The target is the spore protease YyaC from Clostridium, or possibly one domain of it: MKCHLSNIKENSEMKDELITYLNNLITEKISIKKYNSITIACIGTDRCTGDSLGPIVGDLLERKKWGNVNIVGSLEYPLHAKNIEERMGCVPDDSLIIGIDACLGDLKSIGCIRIEDKSLHPGAGVNKDLPPVGDISITGIVNLSGCLGFMTLQNTRLYTVIELAKCIANTLSEVIPFVDLNIETEEFMEEIIL

The starting nanobody, numbered sequentially along its chain, was: QVQLVESGGGLVQAGGSLRLSCAASGFSISSSTAAWYRQAPGKEREWVAAINSSGSLIKYADSVKGRFTISRDNAKNTVYLQMNSLKPEDTAVYYCYVPADDQYWGQGTQVTVSA

Here is the predicted structure of the unmutated complex.
Amino acid sequence: MKCHLSNIKENSEMKDELITYLNNLITEKISIKKYNSITIACIGTDRCTGDSLGPIVGDLLERKKWGNVNIVGSLEYPLHAKNIEERMGCVPDDSLIIGIDACLGDLKSIGCIRIEDKSLHPGAGVNKDLPPVGDISITGIVNLSGCLGFMTLQNTRLYTVIELAKCIANTLSEVIPFVDLNIETEEFMEEIIL
Amino acid sequence: QVQLVESGGGLVQAGGSLRLSCAASGFSISSSTAAWYRQAPGKEREWVAAINSSGSLIKYADSVKGRFTISRDNAKNTVYLQMNSLKPEDTAVYYCYVPADDQYWGQGTQVTVSA
Repeated sequence: MKCHLSNIKENSEMKDELITYLNNLITEKISIKKYNSITIACIGTDRCTGDSLGPIVGDLLERKKWGNVNIVGSLEYPLHAKNIEERMGCVPDDSLIIGIDACLGDLKSIGCIRIEDKSLHPGAGVNKDLPPVGDISITGIVNLSGCLGFMTLQNTRLYTVIELAKCIANTLSEVIPFVDLNIETEEFMEEIIL
Repeated sequence: QVQLVESGGGLVQAGGSLRLSCAASGFSISSSTAAWYRQAPGKEREWVAAINSSGSLIKYADSVKGRFTISRDNAKNTVYLQMNSLKPEDTAVYYCYVPADDQYWGQGTQVTVSA
């Protein structure tokens, strides 16, 4: 699902559709596999404005102090290609992983959030040996795709990145606290026992 | 001035009902999750119920599921907790919580359930 910032800010129905879509993806994953925690993997660095989306989301979410939710990647401790394999190796196998990253896209997609039922592939164009990150991906389209992608990331307006980061963090804040990781087990146990 | 004000607490017999209200002033709750917490004497504050900004997602603690109902009216900038089939173990100070840009807490309202 892809949604532009302006639609989310101006239309409560569009915001609710984004929240519902993310909740439905999480619920589907939980119905297939048992998870004991959620990990939000915020990929990127603050050395480049266009790549700072993940770290800014991580910084915003660390303030929330949610139980059974692990935030990996922040402005202070970025999650990047050089450390991602080591740091993600410390995440429990029974954690539902939501990957957060910036991307480039077409002109009409700039300023959109994309939520997808797939892993992020860090360094996919450079190093195929890096494991995929996440069971669900949330990406912010920060600028135009094309040749010279790294120069485009360097010239990306920080304002666009911050607005995307705030929207992603708010969307997660509207869903993550409501996830019941034991919903099938606890509901069946209570109904059967009572 | 930004504040959350709880009301509707009181003394009630077991099996009775109360409705708590949490009115926000100085900011809008319409874009934020809201929750109720409670703290019994000598215990840590515990989460009771939560509702997202639109009311499309709601979650309850197991101890209150089926008895309590959280709701909101964004036009009135207010969150509610309907408490039915009250038990003595529900006796606590109930707090409204809104994690907007800052972490806003109400001052609390006492609920006392007599046997």

All structures and outcomes described here were computed, and none was measured.

The first trial changed the binder's Leu57 to Met and Lys59 to Arg in CDR2, and Gln103 to Asp in CDR3. Leu57 had packed against the target's Asn23, Val175 and Phe178. Lys59 had lain against Phe178 and hydrogen-bonded to the Val179 backbone, while Gln103 only grazed Arg63. The modelled interaction got stronger, and this became the working design. Met57 kept the same partners, Arg59 added a hydrogen bond to the target's Pro177 backbone and a salt bridge to Asp180, and Asp103 paired with Lys64. The new charge pairs plausibly helped, although no substitution was tested alone.

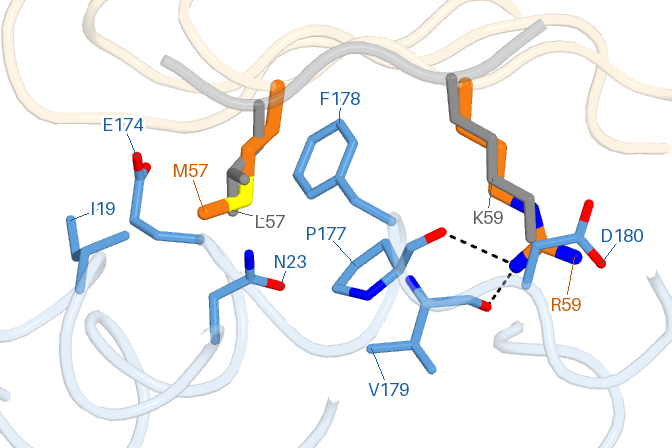
Leu57 to Met and Lys59 to Arg near the target's Asn23, Phe178 and Asp180, with old side chains gray, new ones orange and target residues blue. Here and below, any dashes link polar atoms that lie close in one sampled model; the description keeps to bonds found in a majority of the models.

Trial 2 combined Ile51 to Leu, Met57 to Leu and Pro99 to Glu. Ile51 had brushed the target's Phe178, Met57 lay on Asn23, Val175 and Phe178, and Pro99 rested against Lys64. The variant scored about level with the working design and was not kept. Glu99 formed a salt bridge with Lys64 and Leu57 also reached Ile19, but the binder's Ser31 and Thr33 lost hydrogen bonds, so gains and losses may have cancelled.

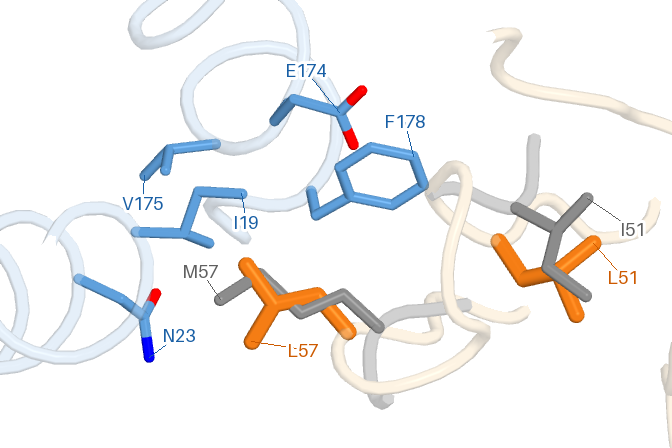
Met57 to Leu and Ile51 to Leu, with the target's Ile19, Asn23, Val175 and Phe178.

Trial 3 changed only Met57 to Trp, at the position covering the target's helical residues Asn23, Val175 and Phe178. This was predicted to be severely damaging. The tryptophan hydrogen-bonded to Asn23 but lost Val175, and the whole binder shifted, taking its Asn52 off Phe178. The indole was probably too bulky for a space that had accommodated leucine or methionine.

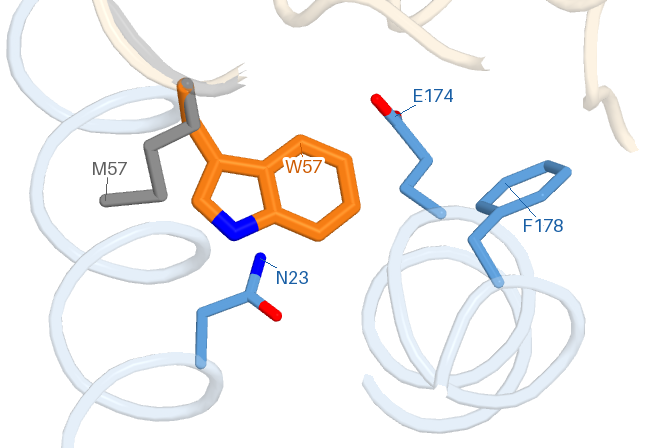
Met57 to Trp beside the target's Asn23, Glu174 and Phe178, with the earlier binder laid onto the variant's pose.

In trial 4 the substitutions were Ser53 to Asn, Arg59 to Phe and Asp103 to Arg. Ser53, in CDR2, had held the target's Glu174 through both backbone and side chain, Arg59 had engaged the stretch from Pro177 to Asp180, and Asp103 had paired with Lys64. The variant scored far below the working design, and no reliable complex emerged. Phenylalanine cannot replace arginine's polar bonds, and Arg103 would bring a positive charge toward Lys64, so several causes were possible.

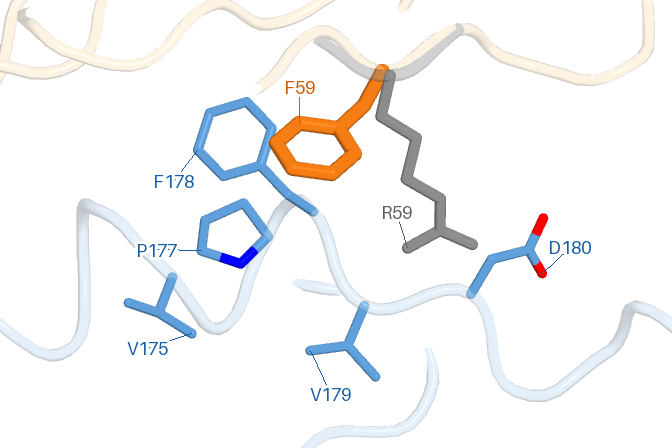
Arg59 to Phe, overlaid on the earlier pose near the target's Pro177, Phe178, Val179 and Asp180.

Trial 5 took Ser54 to Pro, at a CDR2 position that made only glancing contact with the target's Asp16. The modelled interaction got weaker. Proline packed against Asp16 and Ile19, but the binder's Arg59 lost its salt bridge to Asp180 and Thr33 its hydrogen bond to the Ser173 backbone. The rigid ring may have altered how the loop sat, gaining local packing at the expense of polar contacts elsewhere.

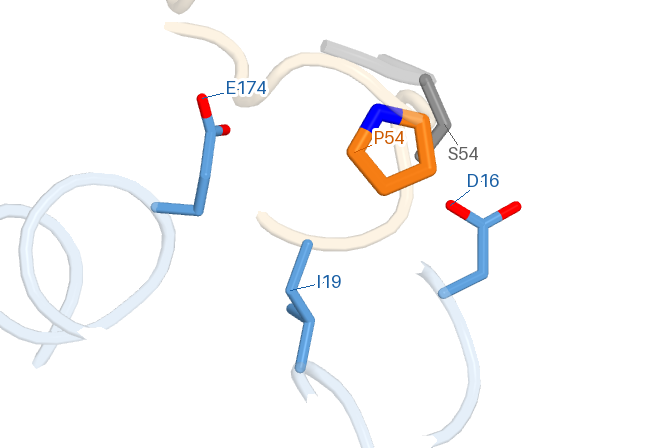
Ser54 to Pro beside the target's Asp16, Ile19 and Glu174.

Trial 6 brought together Ser53 to Leu, Ser54 to Asp and Asp103 to Pro. The serines had been bonded to the target's Glu174 and just touching Asp16, respectively, and Asp103 had been paired with Lys64. The set was predicted to be highly damaging, and the binder could not be placed with confidence. It removed a hydroxyl and a charge partner while adding an acid near Asp16, any of which could have mattered.

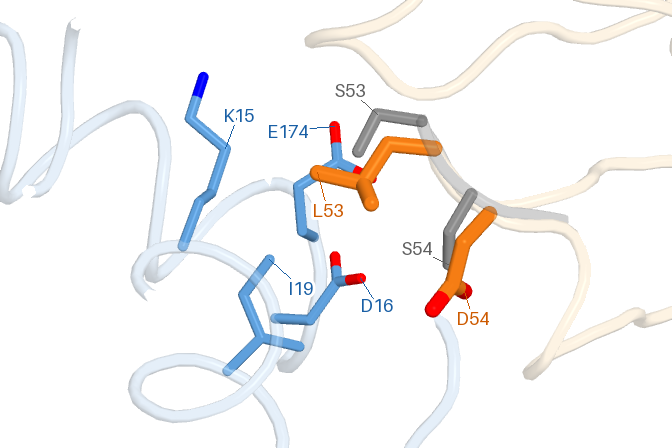
Ser53 to Leu and Ser54 to Asp, with the target's Lys15, Asp16, Ile19 and Glu174.

Trial 7 tested Ser28 to Thr in CDR1, where the serine had no persistent contact with the target. The substitution was predicted to be tolerated, with no real gain, and was not adopted. Threonine also stayed clear of the target, presumably leaving its extra methyl group nothing to act on.

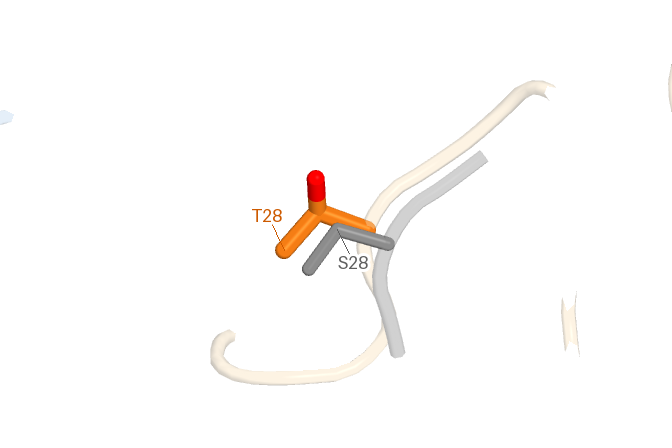
Ser28 to Thr, with no target residue near enough to be drawn.

Trial 8 changed Tyr97 to Glu in CDR3, replacing a ring that skimmed the target's Lys64. The modelled interaction stayed much the same, and the working design was retained. Glu97 found no steady partner, and the binder's Ser31 and Thr33 lost some hydrogen bonds. Simply being near a lysine was apparently not enough for an acid to pair with it.

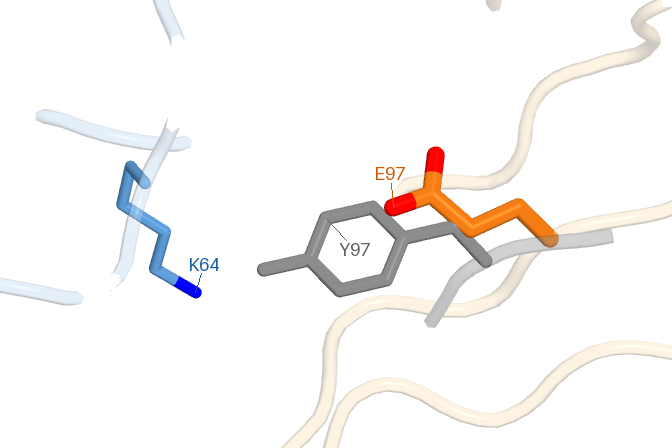
Tyr97 to Glu near the target's Lys64.

Trial 9 made Ser53 to Arg, Tyr97 to Ser and Asp103 to Gln. Ser53 had bonded to the target's Glu174, while Tyr97 had lightly touched Lys64 and Asp103 had formed a salt bridge with it. This variant scored far lower, with no dependable binding geometry. Arginine complements glutamate in charge but may not have fitted in serine's place. Gln103 had been present in the starting design, making it a less likely sole cause.

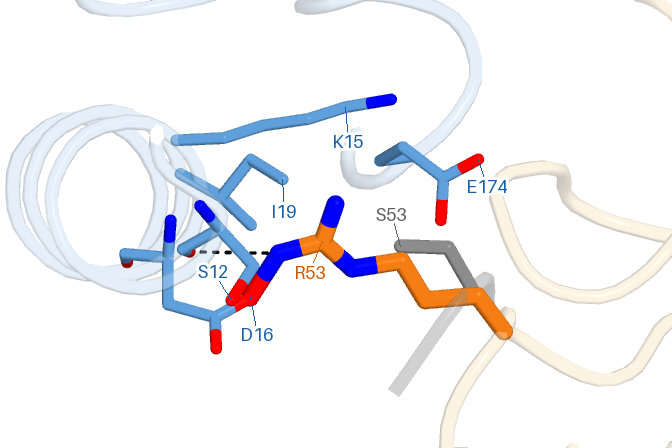
Ser53 to Arg among the target's Lys15, Asp16, Ile19 and Glu174.

Trial 10 returned to those binder positions with Ser53 to Tyr, Tyr97 to Trp and Asp103 to Glu, again replacing the partners of the target's Glu174 and Lys64. The combination was predicted to be very damaging and left the pose uncertain. Because Glu103 preserved the negative charge, suspicion fell more on the two larger rings, especially the one replacing the small Ser53.

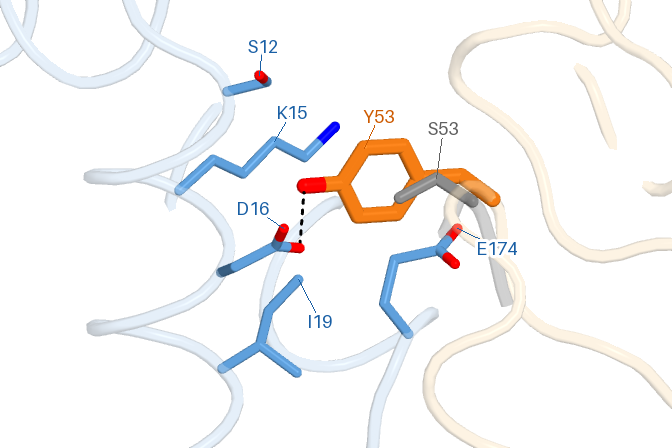
Ser53 to Tyr, with the target's Lys15, Asp16, Ile19 and Glu174.

Trial 11 joined Ala50 to Gly, in CDR2, with Met57 to Leu and Pro99 to Glu. Ala50 had packed against the target's Phe178, Met57 against Asn23, Val175 and Phe178, and Pro99 against Lys64. The variant scored above the working design and replaced it. Gly50 hardly touched Phe178, Leu57 kept methionine's partners, and Glu99 both packed and paired with Lys64. The binder's Asn52 gained a hydrogen bond to the Glu174 backbone, though Ser31 and Thr33 lost bonds. Trial 2 had shared the substitutions at 57 and 99 without benefit, hinting that glycine let Phe178 settle better, but the comparison was imperfect because that trial also carried Leu51.

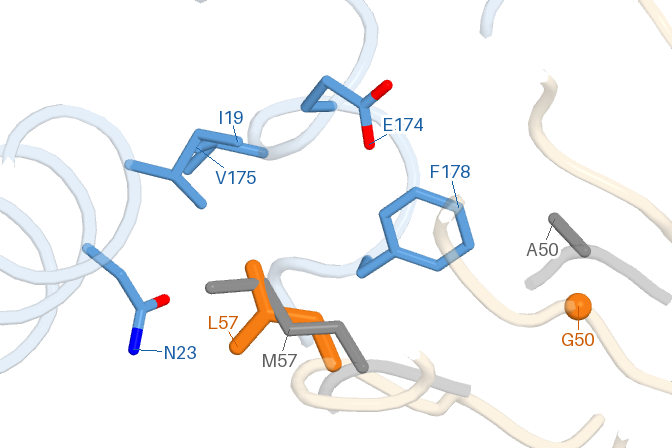
Met57 to Leu and Ala50 to Gly, with the target's Asn23, Glu174, Val175 and Phe178.

Trial 12 made the single substitution Leu57 to Trp, where leucine had rested on the target's Asn23, Val175 and Phe178. The modelled interaction got much weaker, and no trustworthy pose was found. Together with trial 3, this suggested that the site lacked room for an indole in either background.

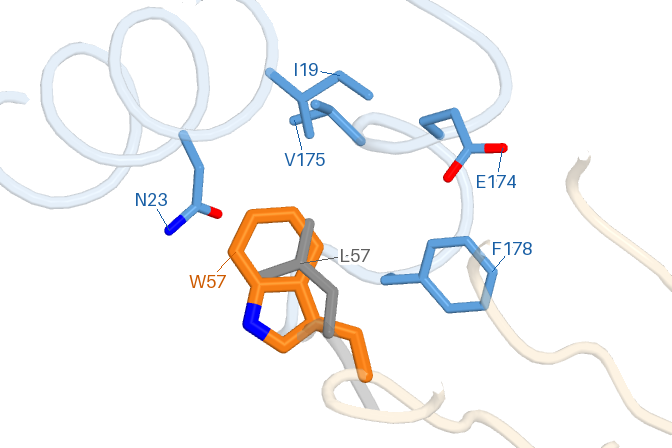
Leu57 to Trp near the target's Ile19, Asn23, Val175 and Phe178.

Trial 13 comprised Gly50 to Val, Asn52 to Asp and Leu57 to Phe. All three original residues had touched the target's Phe178, glycine only faintly. Asn52 had also bonded to the Glu174 backbone, and Leu57 had contacted Asn23 and Val175. The variant fell far below the working design, with no credible placement. Valine and phenylalanine may have crowded Phe178, while Asp52 would exchange a hydrogen-bond donor for a negative charge beside Glu174.

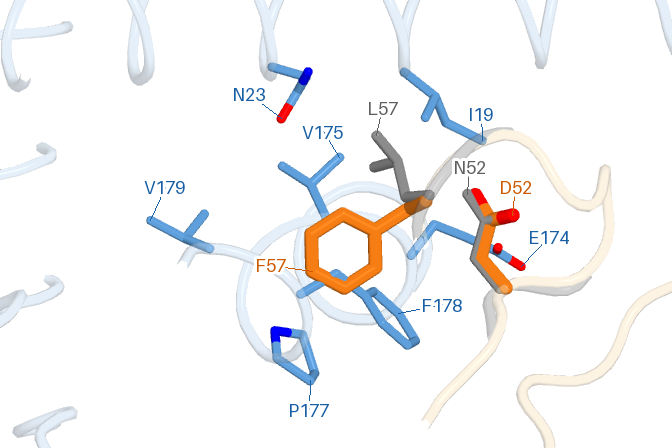
Leu57 to Phe and Asn52 to Asp, overlaid on the earlier pose with the target's Asn23, Glu174, Val175 and Phe178.

Trial 14 introduced Gly50 to Asp, Ser53 to Asp and Ile58 to Val. Gly50 and Ile58 had been at the fringe of the target's Phe178, and Ser53 had bonded to Glu174. These substitutions were predicted to be strongly damaging, and the complex became ill-defined. An acid beside a hydrophobic ring and another facing a glutamate seemed likelier causes than the modest trimming of Ile58.

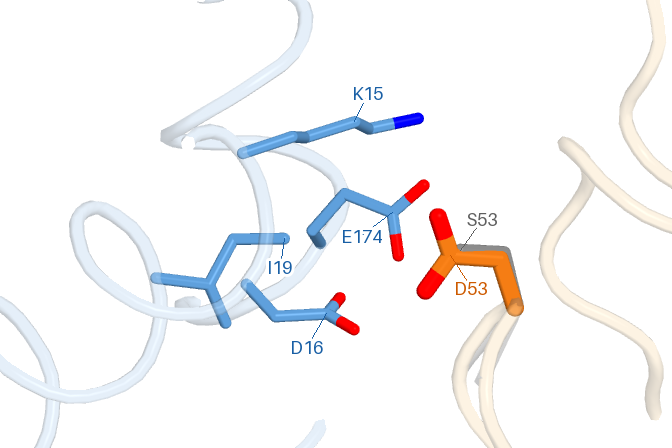
Ser53 to Asp, overlaid on the earlier pose near the target's Lys15, Asp16 and Glu174.

In trial 15 the substitutions were Thr33 to Asp, Ser53 to Asn and Glu99 to Tyr. Thr33, in CDR1, had packed against the target's Glu174 and Phe178, Ser53 had bonded to Glu174, and Glu99 had paired with Lys64. The modelled interaction weakened sharply, leaving no convincing pose. Repulsion between Asp33 and Glu174, poorer hydrogen-bond geometry at Asn53 and the loss of the salt bridge could each have contributed.

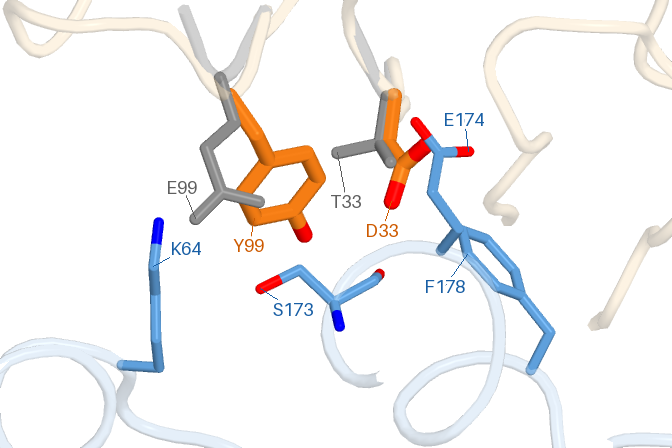
Thr33 to Asp and Glu99 to Tyr, overlaid on the earlier pose with the target's Lys64, Glu174 and Phe178.

Trial 16 tested Ile51 to Leu alone, at a position in marginal contact with the target's Phe178. It was predicted to be advantageous and entered the working design. Leu51 touched Phe178 no more than before, but the binder's framework residue Trp47 now packed against that ring, while Arg59 lost its bond to the Val179 backbone. The effect was probably indirect, and the contacts did not fully explain it.

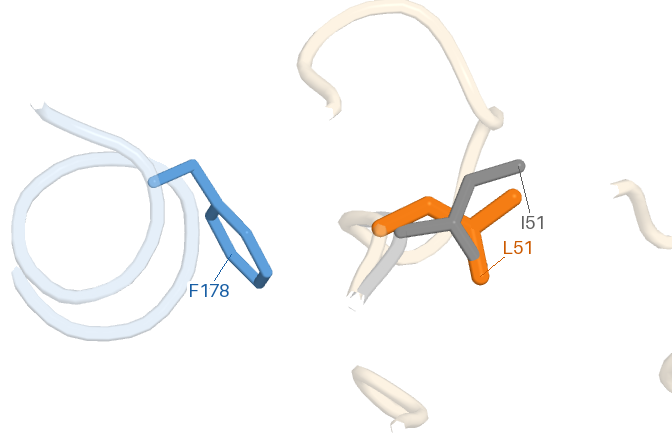
Ile51 to Leu near the target's Phe178.

Trial 17 combined Gly50 to Glu, Leu51 to Trp and Asn52 to Ala. Gly50 and Leu51 had grazed the target's Phe178, while Asn52 had packed against Phe178 and Glu174 and bonded to the latter's backbone. The variant scored far below the working design and could not be positioned reliably. Added charge and bulk near Phe178, along with the missing asparagine amide, offered plausible but inseparable explanations.

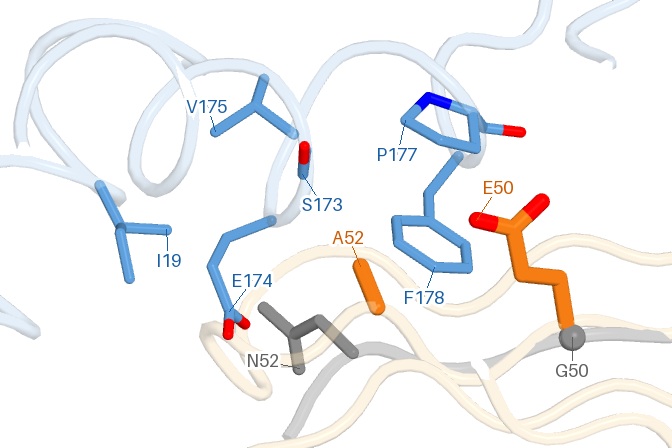
Asn52 to Ala and Gly50 to Glu, overlaid on the earlier pose with the target's Glu174, Val175 and Phe178.

The best design overall came from trial 16. It scored far above the start, had a confidently predicted interface, and differed from the start at Gly50, Leu51, Arg59, Glu99 and Asp103.

Its sequence was: QVQLVESGGGLVQAGGSLRLSCAASGFSISSSTAAWYRQAPGKEREWVAGLNSSGSLIRYADSVKGRFTISRDNAKNTVYLQMNSLKPEDTAVYYCYVEADDDYWGQGTQVTVSA

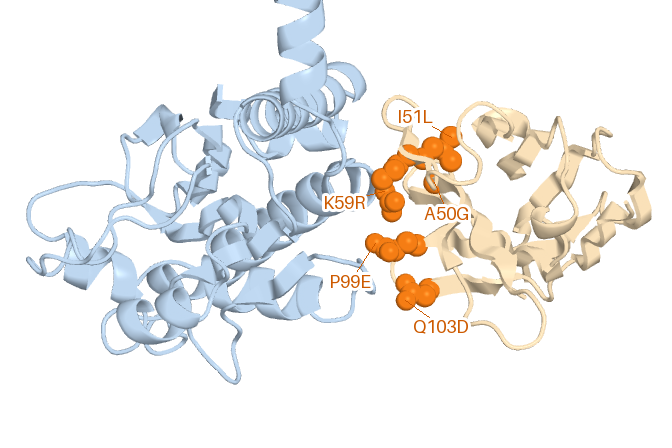
The whole final complex, with the target pale blue, the binder pale orange and the side chains that differ from the start as orange spheres.

The predictions favored a binder that closely surrounded the target's Phe178, using Thr33, Trp47, Asn52, Leu57 and Arg59. Position 57 suited an aliphatic side chain, leucine or methionine, and position 50 a very small residue, with leucine beside it at 51. The target's Glu174 was best met by small, neutral hydrogen-bond donors, Asn52 and Ser53. Every variant that replaced either scored far lower, though always with other substitutions present.

At the edges, the predictions favored complementary charge. The binder's Glu99 paired with the target's Lys64 and hydrogen-bonded to Trp66, whereas Asp103 was no longer among the final contacts. Arg59 bonded to the Pro177 backbone and lay against Asp180, whose final salt bridge came from the binder's Lys65, despite the like charge of the binder's Asp62 nearby. The clearest things to avoid were tryptophan at 57 and proline at 54, each tested alone. Less directly, the predictions argued against bulk at 50 or 53 and against acids facing the target's Glu174 or Phe178.